The target, a Peptidase A2 domain-containing protein from bacteria: MKISVPFKKLGPDDIQRPWLPVTIINPHAGKKIKILGLIDTGADECALPSYYASILGHSLKSGFKKVINTGNGRTIAYSHTVKIIVGNFVIQKTLIDFMPKLSVPLLGMKSFLANFVLTIDYRRQILTLRK

The starting binder, a nanobody: QVQLQESGGGLVQAGGSLRLSCAASGTNIRDKNMGWYRQAPGKEREFVAAITPLGQNVYADSVKGRFTISRDNAKNTVYLQMNSLKPEDTAVYYCAVQLPTRGSYLASWYWGQGTQVTVSS

Backbone model:
């Protein structure tokens, strides 16, 4: 499997960044949503803004609660099991974090990036995932 | 200082339509997550719709196909078009914006004062 996508801007005043389209599925309810996630090699886990939990049919606070330390203090996450689809590749039954204070989806190491050879070509502004 | 002013609420018959507006000041909405939440009497505030800076519109299942979120960046205003209204849609509707915190994609939600929507049967 090989996927190459160009960088995108979040808005007109932002820079080009490696956003990747993925599908997130609640395996129990069968509900799904397609998102653009930011490639984030500095994140341990994938994380979504918490309002995606209700869309996927997760009761947000019934997930595994954890505290994440940030440079400006601590924030709350609730972990839920999902399936992640990128292209034709499927990541079965992995935990991701739903975070009330997160503003964009992040694609992190354990639940996503560790499955791939990742190439970020800033000069060409292309991100590539290869299995 | 960020301010969100909702308008367009009111009383409407079941099956009718309303358009809610949220005029923002003190921030530029084009690069922010904007959303609508609602709270019916005796219930917790619930997600209705969101629009992301990258143009993804996201809806709660209960309103999908009936409600449309949109924005006009030139007017710094977010809209919620509500069609085929049902008595179950009766609630106070809140506009919300995620404002970035320092140095990350962490953002605090800021809420408007709300506008009442009442749908009679």
């Amino acid at each position: 499997m090989k996927i190459s996508v160009p960088f995108k801007k979040l808005g007109p005043d932002d820079i080009q960044r490696p956003w990747l389209p993925v599908t997130i599925i609640n395996p129990h309810a069968g509900k799904k949503i397609k998102i653009l996630g930011l490639i984030d090699t500095g994140a341990d886990e994938c994380a979504l803004p918490s309002y995606y939990a209700s869309i996927l049919g997760h009761s947000l606070k019934s997930g595994f609660k954890k505290v994440i330390n940030t440079g400006n203090g601590r924030t709350i996450a609730y972990s839920h099991t999902v399936k992640i689809i990128v292209g034709n590749f499927v990541i079965q039954k992995t935990l991701i974090d739903f975070m009330p204070k997160l503003s964009v989806p992040l694609l992190g190491m354990k639940s996503f990036l560790a499955n791939f050879v990742l190439t970020i070509d800033y000069r060409r502004q292309i991100l590539t995932l290869r299995k | 200082q960020v301010q969100l002013q909702e308008s367009g609420g009111g009383l409407v018959q079941a099956g009718g339509s309303l358009r809610l507006s949220c005029a923002a000041s003190g921030t530029n909405i084009r690069d922010k997550n904007m959303g609508w939440y609602r709270q019916a009497p005796g219930k917790e505030r619930e997600f209705v719709a969101a629009i992301t800076p990258l143009g993804q519109n996201v809806y709660a299942d209960s309103v999908k196909g009936r409600f449309t979120i949109s924005r006009d960046n030139a007017k710094n205003t977010v809209y919620l078009q509500m069609n085929s209204l049902k008595p179950e849609d009766t609630a106070v509707y809140y506009c919300a914006v995620q404002l970035p915190t320092r140095g990350s994609y962490l953002a605090s939600w800021y809420w408007g004062q709300g506008t009442q929507v009442t749908v009679s049967s």

Every structure and every verdict on binding here comes from computation, not from the bench. Residues are numbered straight along each chain, not by an antibody scheme.

The site mixes greasy and polar ground. The nanobody's CDR2 lies over target residues L10, L36, Y51, Y52 and I55, while its CDR3 runs along the target loop from P100 to V104, partly through backbone hydrogen bonds. At the edges, binder D61 forms a salt bridge with target K31, and binder D31 sits uncomfortably near target D13, a like charge.

What happens if CDR2 and CDR3 change together, with L54W and W109H? This candidate is predicted to bind worse, so the starting design remains the running best. The old L54 packs against target L10 and L36, and the old W109 touches Y51 and hydrogen-bonds to the backbone of P100. The model finds no reliable placement for the new pair, so neither mutation can be singled out.

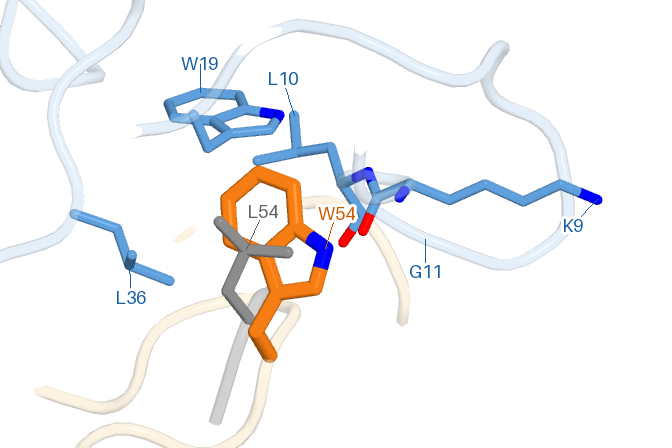
L54W near target residues L10, W19 and L36, laid onto the earlier design's pose, with the old side chain gray, the new one orange and the target blue. These views use one predicted model apiece and draw its polar contacts as dashes; some don't hold up in repeat predictions, and the text doesn't count them.

Could the same CDR2 position carry a charge, as in L54E? Predicted affinity falls, and the mutation is dropped. Leucine at 54 rests on target L10 and L36, both greasy; glutamate puts a negative charge there, a likely mismatch. The complex is again modelled without confidence.

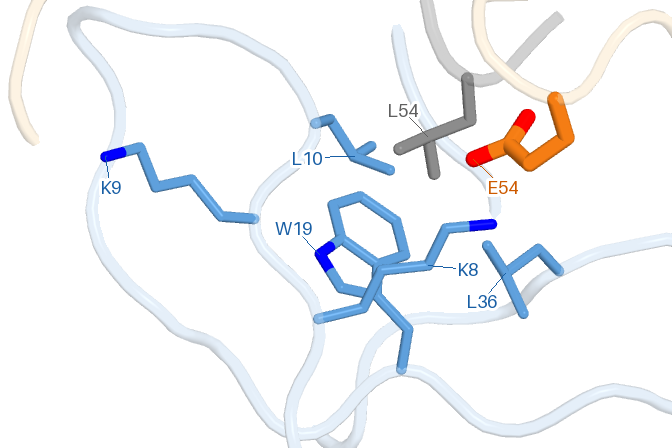
L54E beside target residues K8, K9, L10, W19 and L36.

Would a larger greasy side chain help at the start of CDR2, with A50L? Predicted affinity hardly moves, and the running best is kept. Alanine already packs against target Y51, and leucine does the same. The extra bulk seems to find no new partner of its own, although binder L106 picks up a contact with target K101.

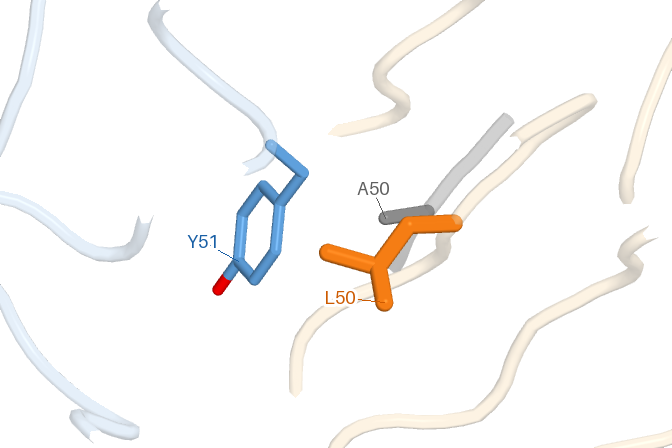
A50L facing target residue Y51.

What if L54 stays greasy but gets shorter, as L54V? The candidate is predicted to bind worse and is set aside. Valine keeps the oily character that suits target L10 and L36 but is smaller than leucine, so it may fill the space less well. With no dependable pose, that remains a guess.

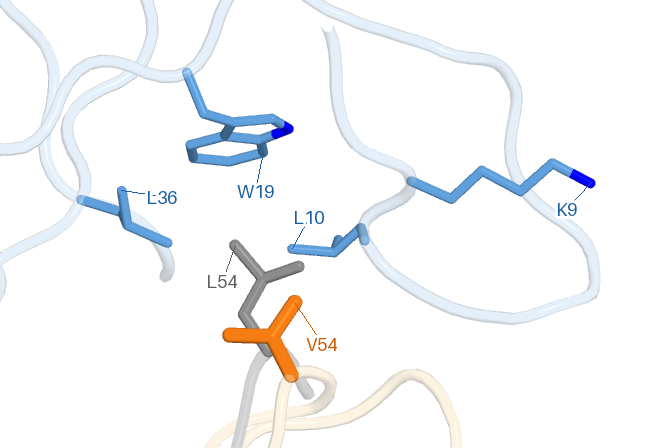
L54V near target residues L10, W19 and L36, laid onto the earlier design's pose.

How does a CDR1 and CDR2 pair fare, N33T with V58L? Predicted affinity rises, and this candidate becomes the running best. N33 had a side-chain hydrogen bond to the backbone of target S103; T33 packs on target Y51 instead. V58 touched target Y52 and I55, and the larger L58 also reaches I33 and Y51. That wider greasy contact may help, but the two mutations were not separated, and some contacts elsewhere are lost.

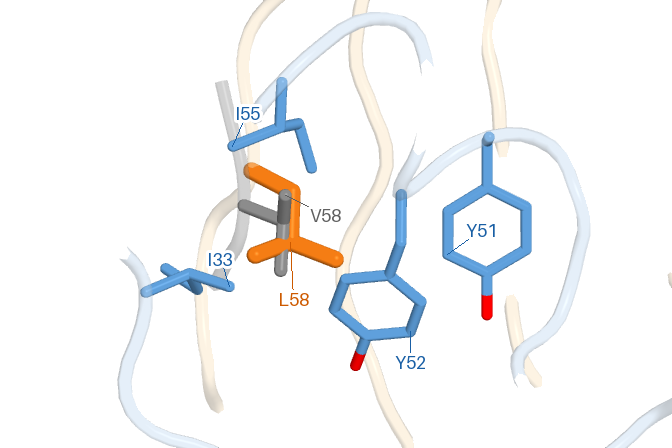
V58L among target residues I33, Y51, Y52 and I55.

Can CDR2 take an aromatic ring while CDR3 is trimmed, with Q56Y and L106V? This one is predicted to bind worse and goes no further. The side chain of Q56 hydrogen-bonds to the backbone of target K34; Y56 loses that bond and only grazes K34 and I35. V106 still packs on target T70, as L106 did. The lost bond is a plausible cause, though the smaller V106 may share the blame.

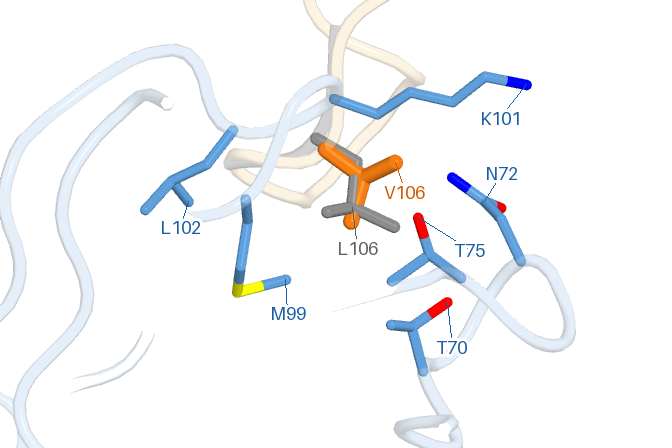
L106V near target residues T70, T75, K101 and L102.

What does removing a single methyl group from CDR3 do, with A107G? Predicted affinity rises by a large margin, and G107 is carried forward. Residue 107 pairs with target K101 backbone to backbone, before and after. Around it, binder L54 gains target W19 and L106 gains T75, while the S104 bond to target N72 disappears. Glycine's smaller size may let the loop settle better, but these contacts don't fully explain so large a gain.

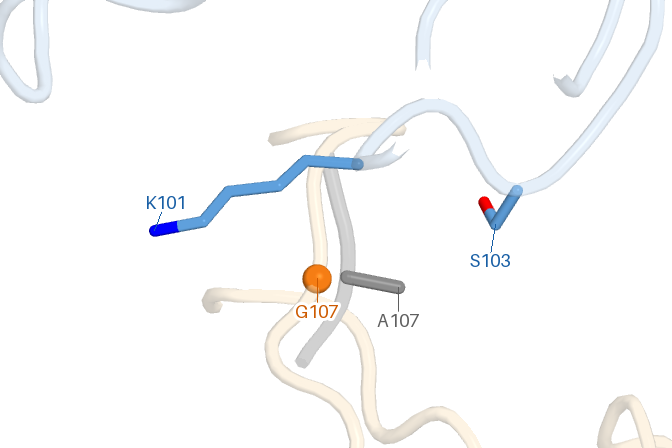
A107G beside target residues K101 and S103.

Does a big aromatic suit CDR3 position 98, as Q98Y? Predicted affinity falls steeply, and Q98 stays. Yet on paper the contacts grow: Q98 bonds to the backbone of target K101 and packs on S103, while Y98 bonds to the backbones of K101 and L102 and packs on K101, L102 and S103. Meanwhile binder W109 loses its hydrogen bond to the backbone of target P100. Perhaps the bulky ring disturbs its neighbors.

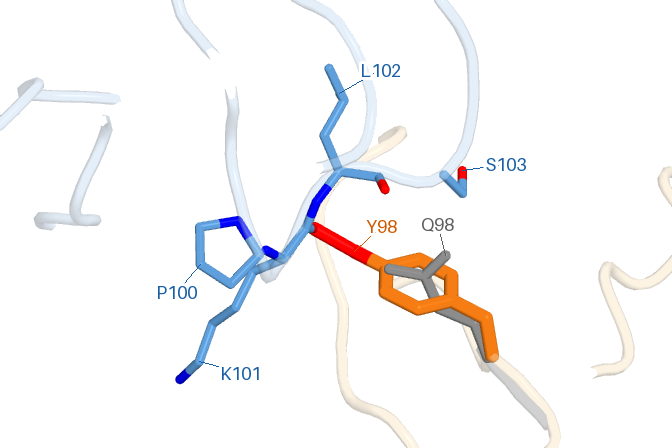
Q98Y near target residues P100, K101, L102 and S103.

How much does the side chain at 58 matter, if L58G removes it? The candidate is predicted to bind far worse, and L58 is retained. Leucine packs on target Y51, Y52 and I55; glycine has almost nothing to offer them and just brushes I55. The modelled pose shifts, and binder P53 and L54 lose contacts with target L10 and W19. Losing a greasy anchor is the likely reason.

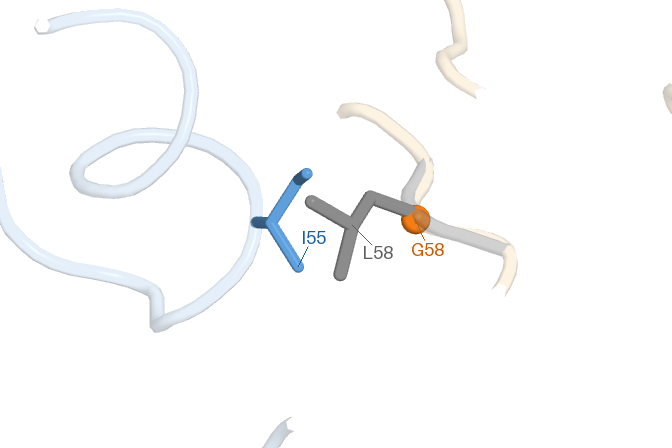
L58G near target residue I55, with the old binder laid onto the new pose.

What if two CDR3 residues become less polar together, Q98L and Y105F? Predicted affinity rises, and both mutations join the running best. L98 gives up the side-chain bond to the backbone of target K101 but packs on K101 and S103. F105 keeps its contacts with target L38 and V104, and its backbone bonds to S103, while adding packing on R17. Less polarity seems to suit this stretch, though the pair's effects cannot be divided.

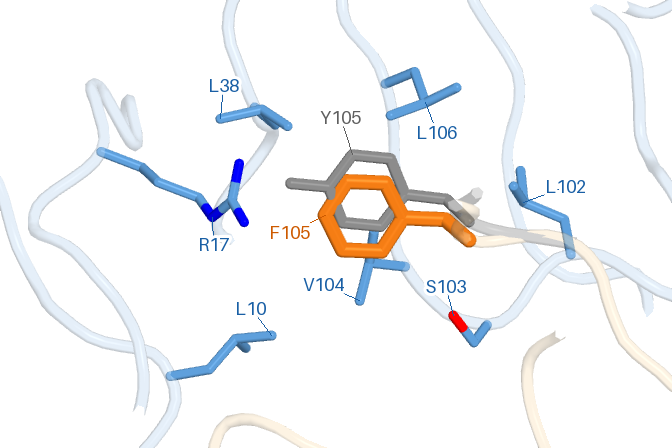
Y105F among target residues R17, L38, S103 and V104.

Can CDR2 swap a proline for a new charge, with P53A and G55R? Predicted affinity stays about level, so the running best is unchanged. P53 packs on target L10 and V104, which the smaller A53 largely gives up. R55, where glycine had no steady contact, hydrogen-bonds to the backbone of L10. Loss and gain may roughly cancel.

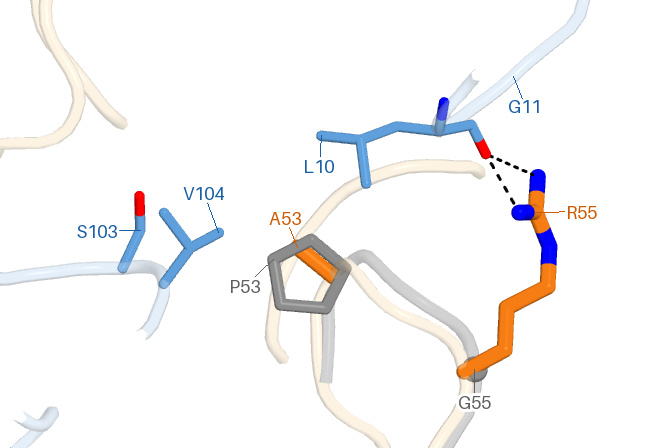
P53A and G55R near target residues L10, G11, S103 and V104.

Is any aromatic good enough at CDR3 position 109, say W109Y? Predicted affinity drops sharply, and the tryptophan stays. The side chain of W109 hydrogen-bonds to the backbone of target P100; Y109 has no such bond and makes only glancing contact with P100 and Y51. The smaller ring probably cannot replace it, even though binder T33 gains a bond to the backbone of S103.

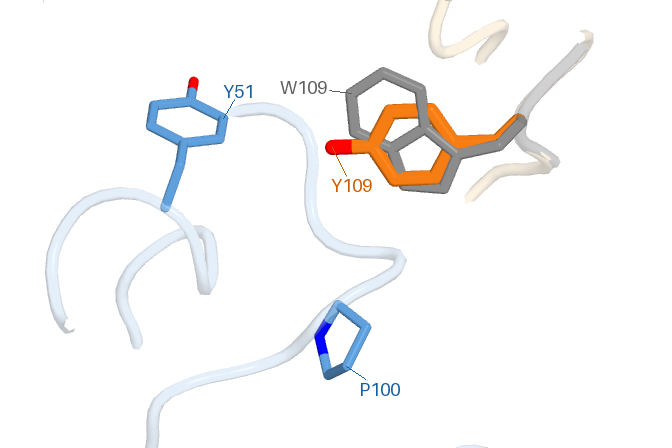
W109Y near target residues Y51 and P100.

And if W109Y comes with P53A? The pair is predicted to bind worse than the running best, which stands. A53 loses the proline's packing on target L10, Y109 again lacks the bond to P100, and binder F47 drops its contacts with S54 and I55. Since W109Y is also predicted to be harmful alone, it probably accounts for much of the loss.

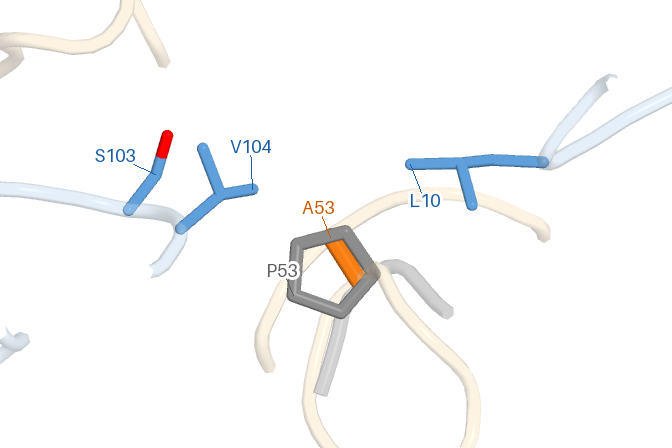
P53A near target residues L10, S103 and V104.

What about adding rings at two positions, L58F and G107Y? The prediction is far worse binding, and neither mutation is kept. F58 touches the same target residues as L58: I33, Y51, Y52 and I55. Y107 finds new partners, including D14, R17 and W19, but the backbone pairing with K101 is gone and the pose shifts. The bulk at 107 is the likelier culprit, though the pair was never split.

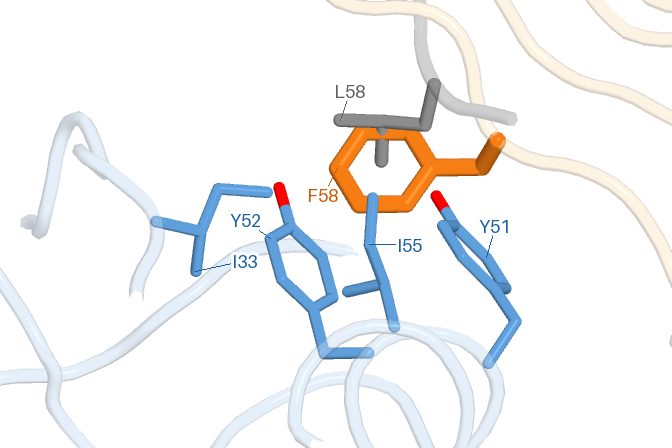
L58F among target residues I33, Y51, Y52 and I55.

Does a residue off the interface matter, as with M34S in CDR1? Predicted affinity is essentially unchanged, and M34 remains. Neither side chain holds a steady contact with the target. Binder T33 gains a hydrogen bond to target Y51, with no clear benefit.

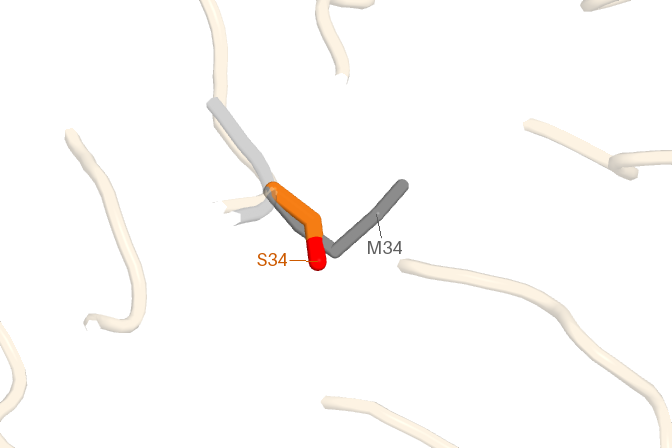
M34S, with no target residue close enough to be drawn.

The overall best is therefore the candidate carrying N33T, V58L, Q98L, Y105F and A107G, predicted to bind far better than the starting design: QVQLQESGGGLVQAGGSLRLSCAASGTNIRDKTMGWYRQAPGKEREFVAAITPLGQNLYADSVKGRFTISRDNAKNTVYLQMNSLKPEDTAVYYCAVLLPTRGSFLGSWYWGQGTQVTVSS

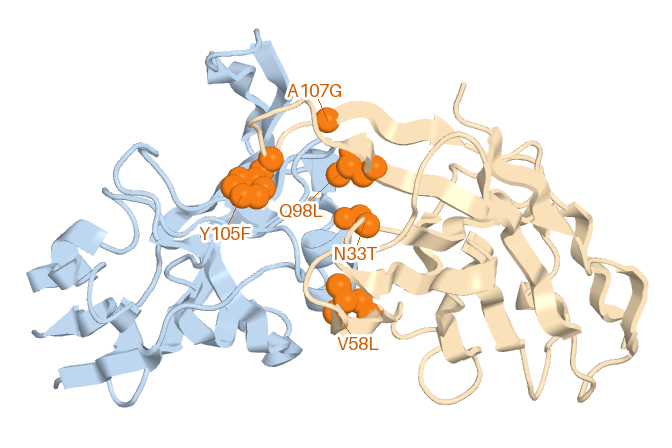
The whole final complex, target pale blue and binder pale orange, with the changed side chains as orange spheres.

What does this target want from a binder? The predictions favor a medium-sized greasy side chain at 54, where leucine outdoes valine and glutamate, and at 58, where leucine covers target I33, Y51, Y52 and I55 and glycine fails. They favor tryptophan at 109, bonded to the backbone of P100, and glycine at 107, where the chain pairs with K101. Leucine at 98 and phenylalanine at 105 look good as a pair, while tyrosine at 98 is best avoided. Q56 seems worth keeping for its bond to K34, though its only test also changed L106. Positions 50 and 34 appear tolerant, and 53 may be too, when R55 compensates. Above all, avoid charge at 54 and be wary of bulk in CDR3: extra contacts there did not guarantee a better prediction.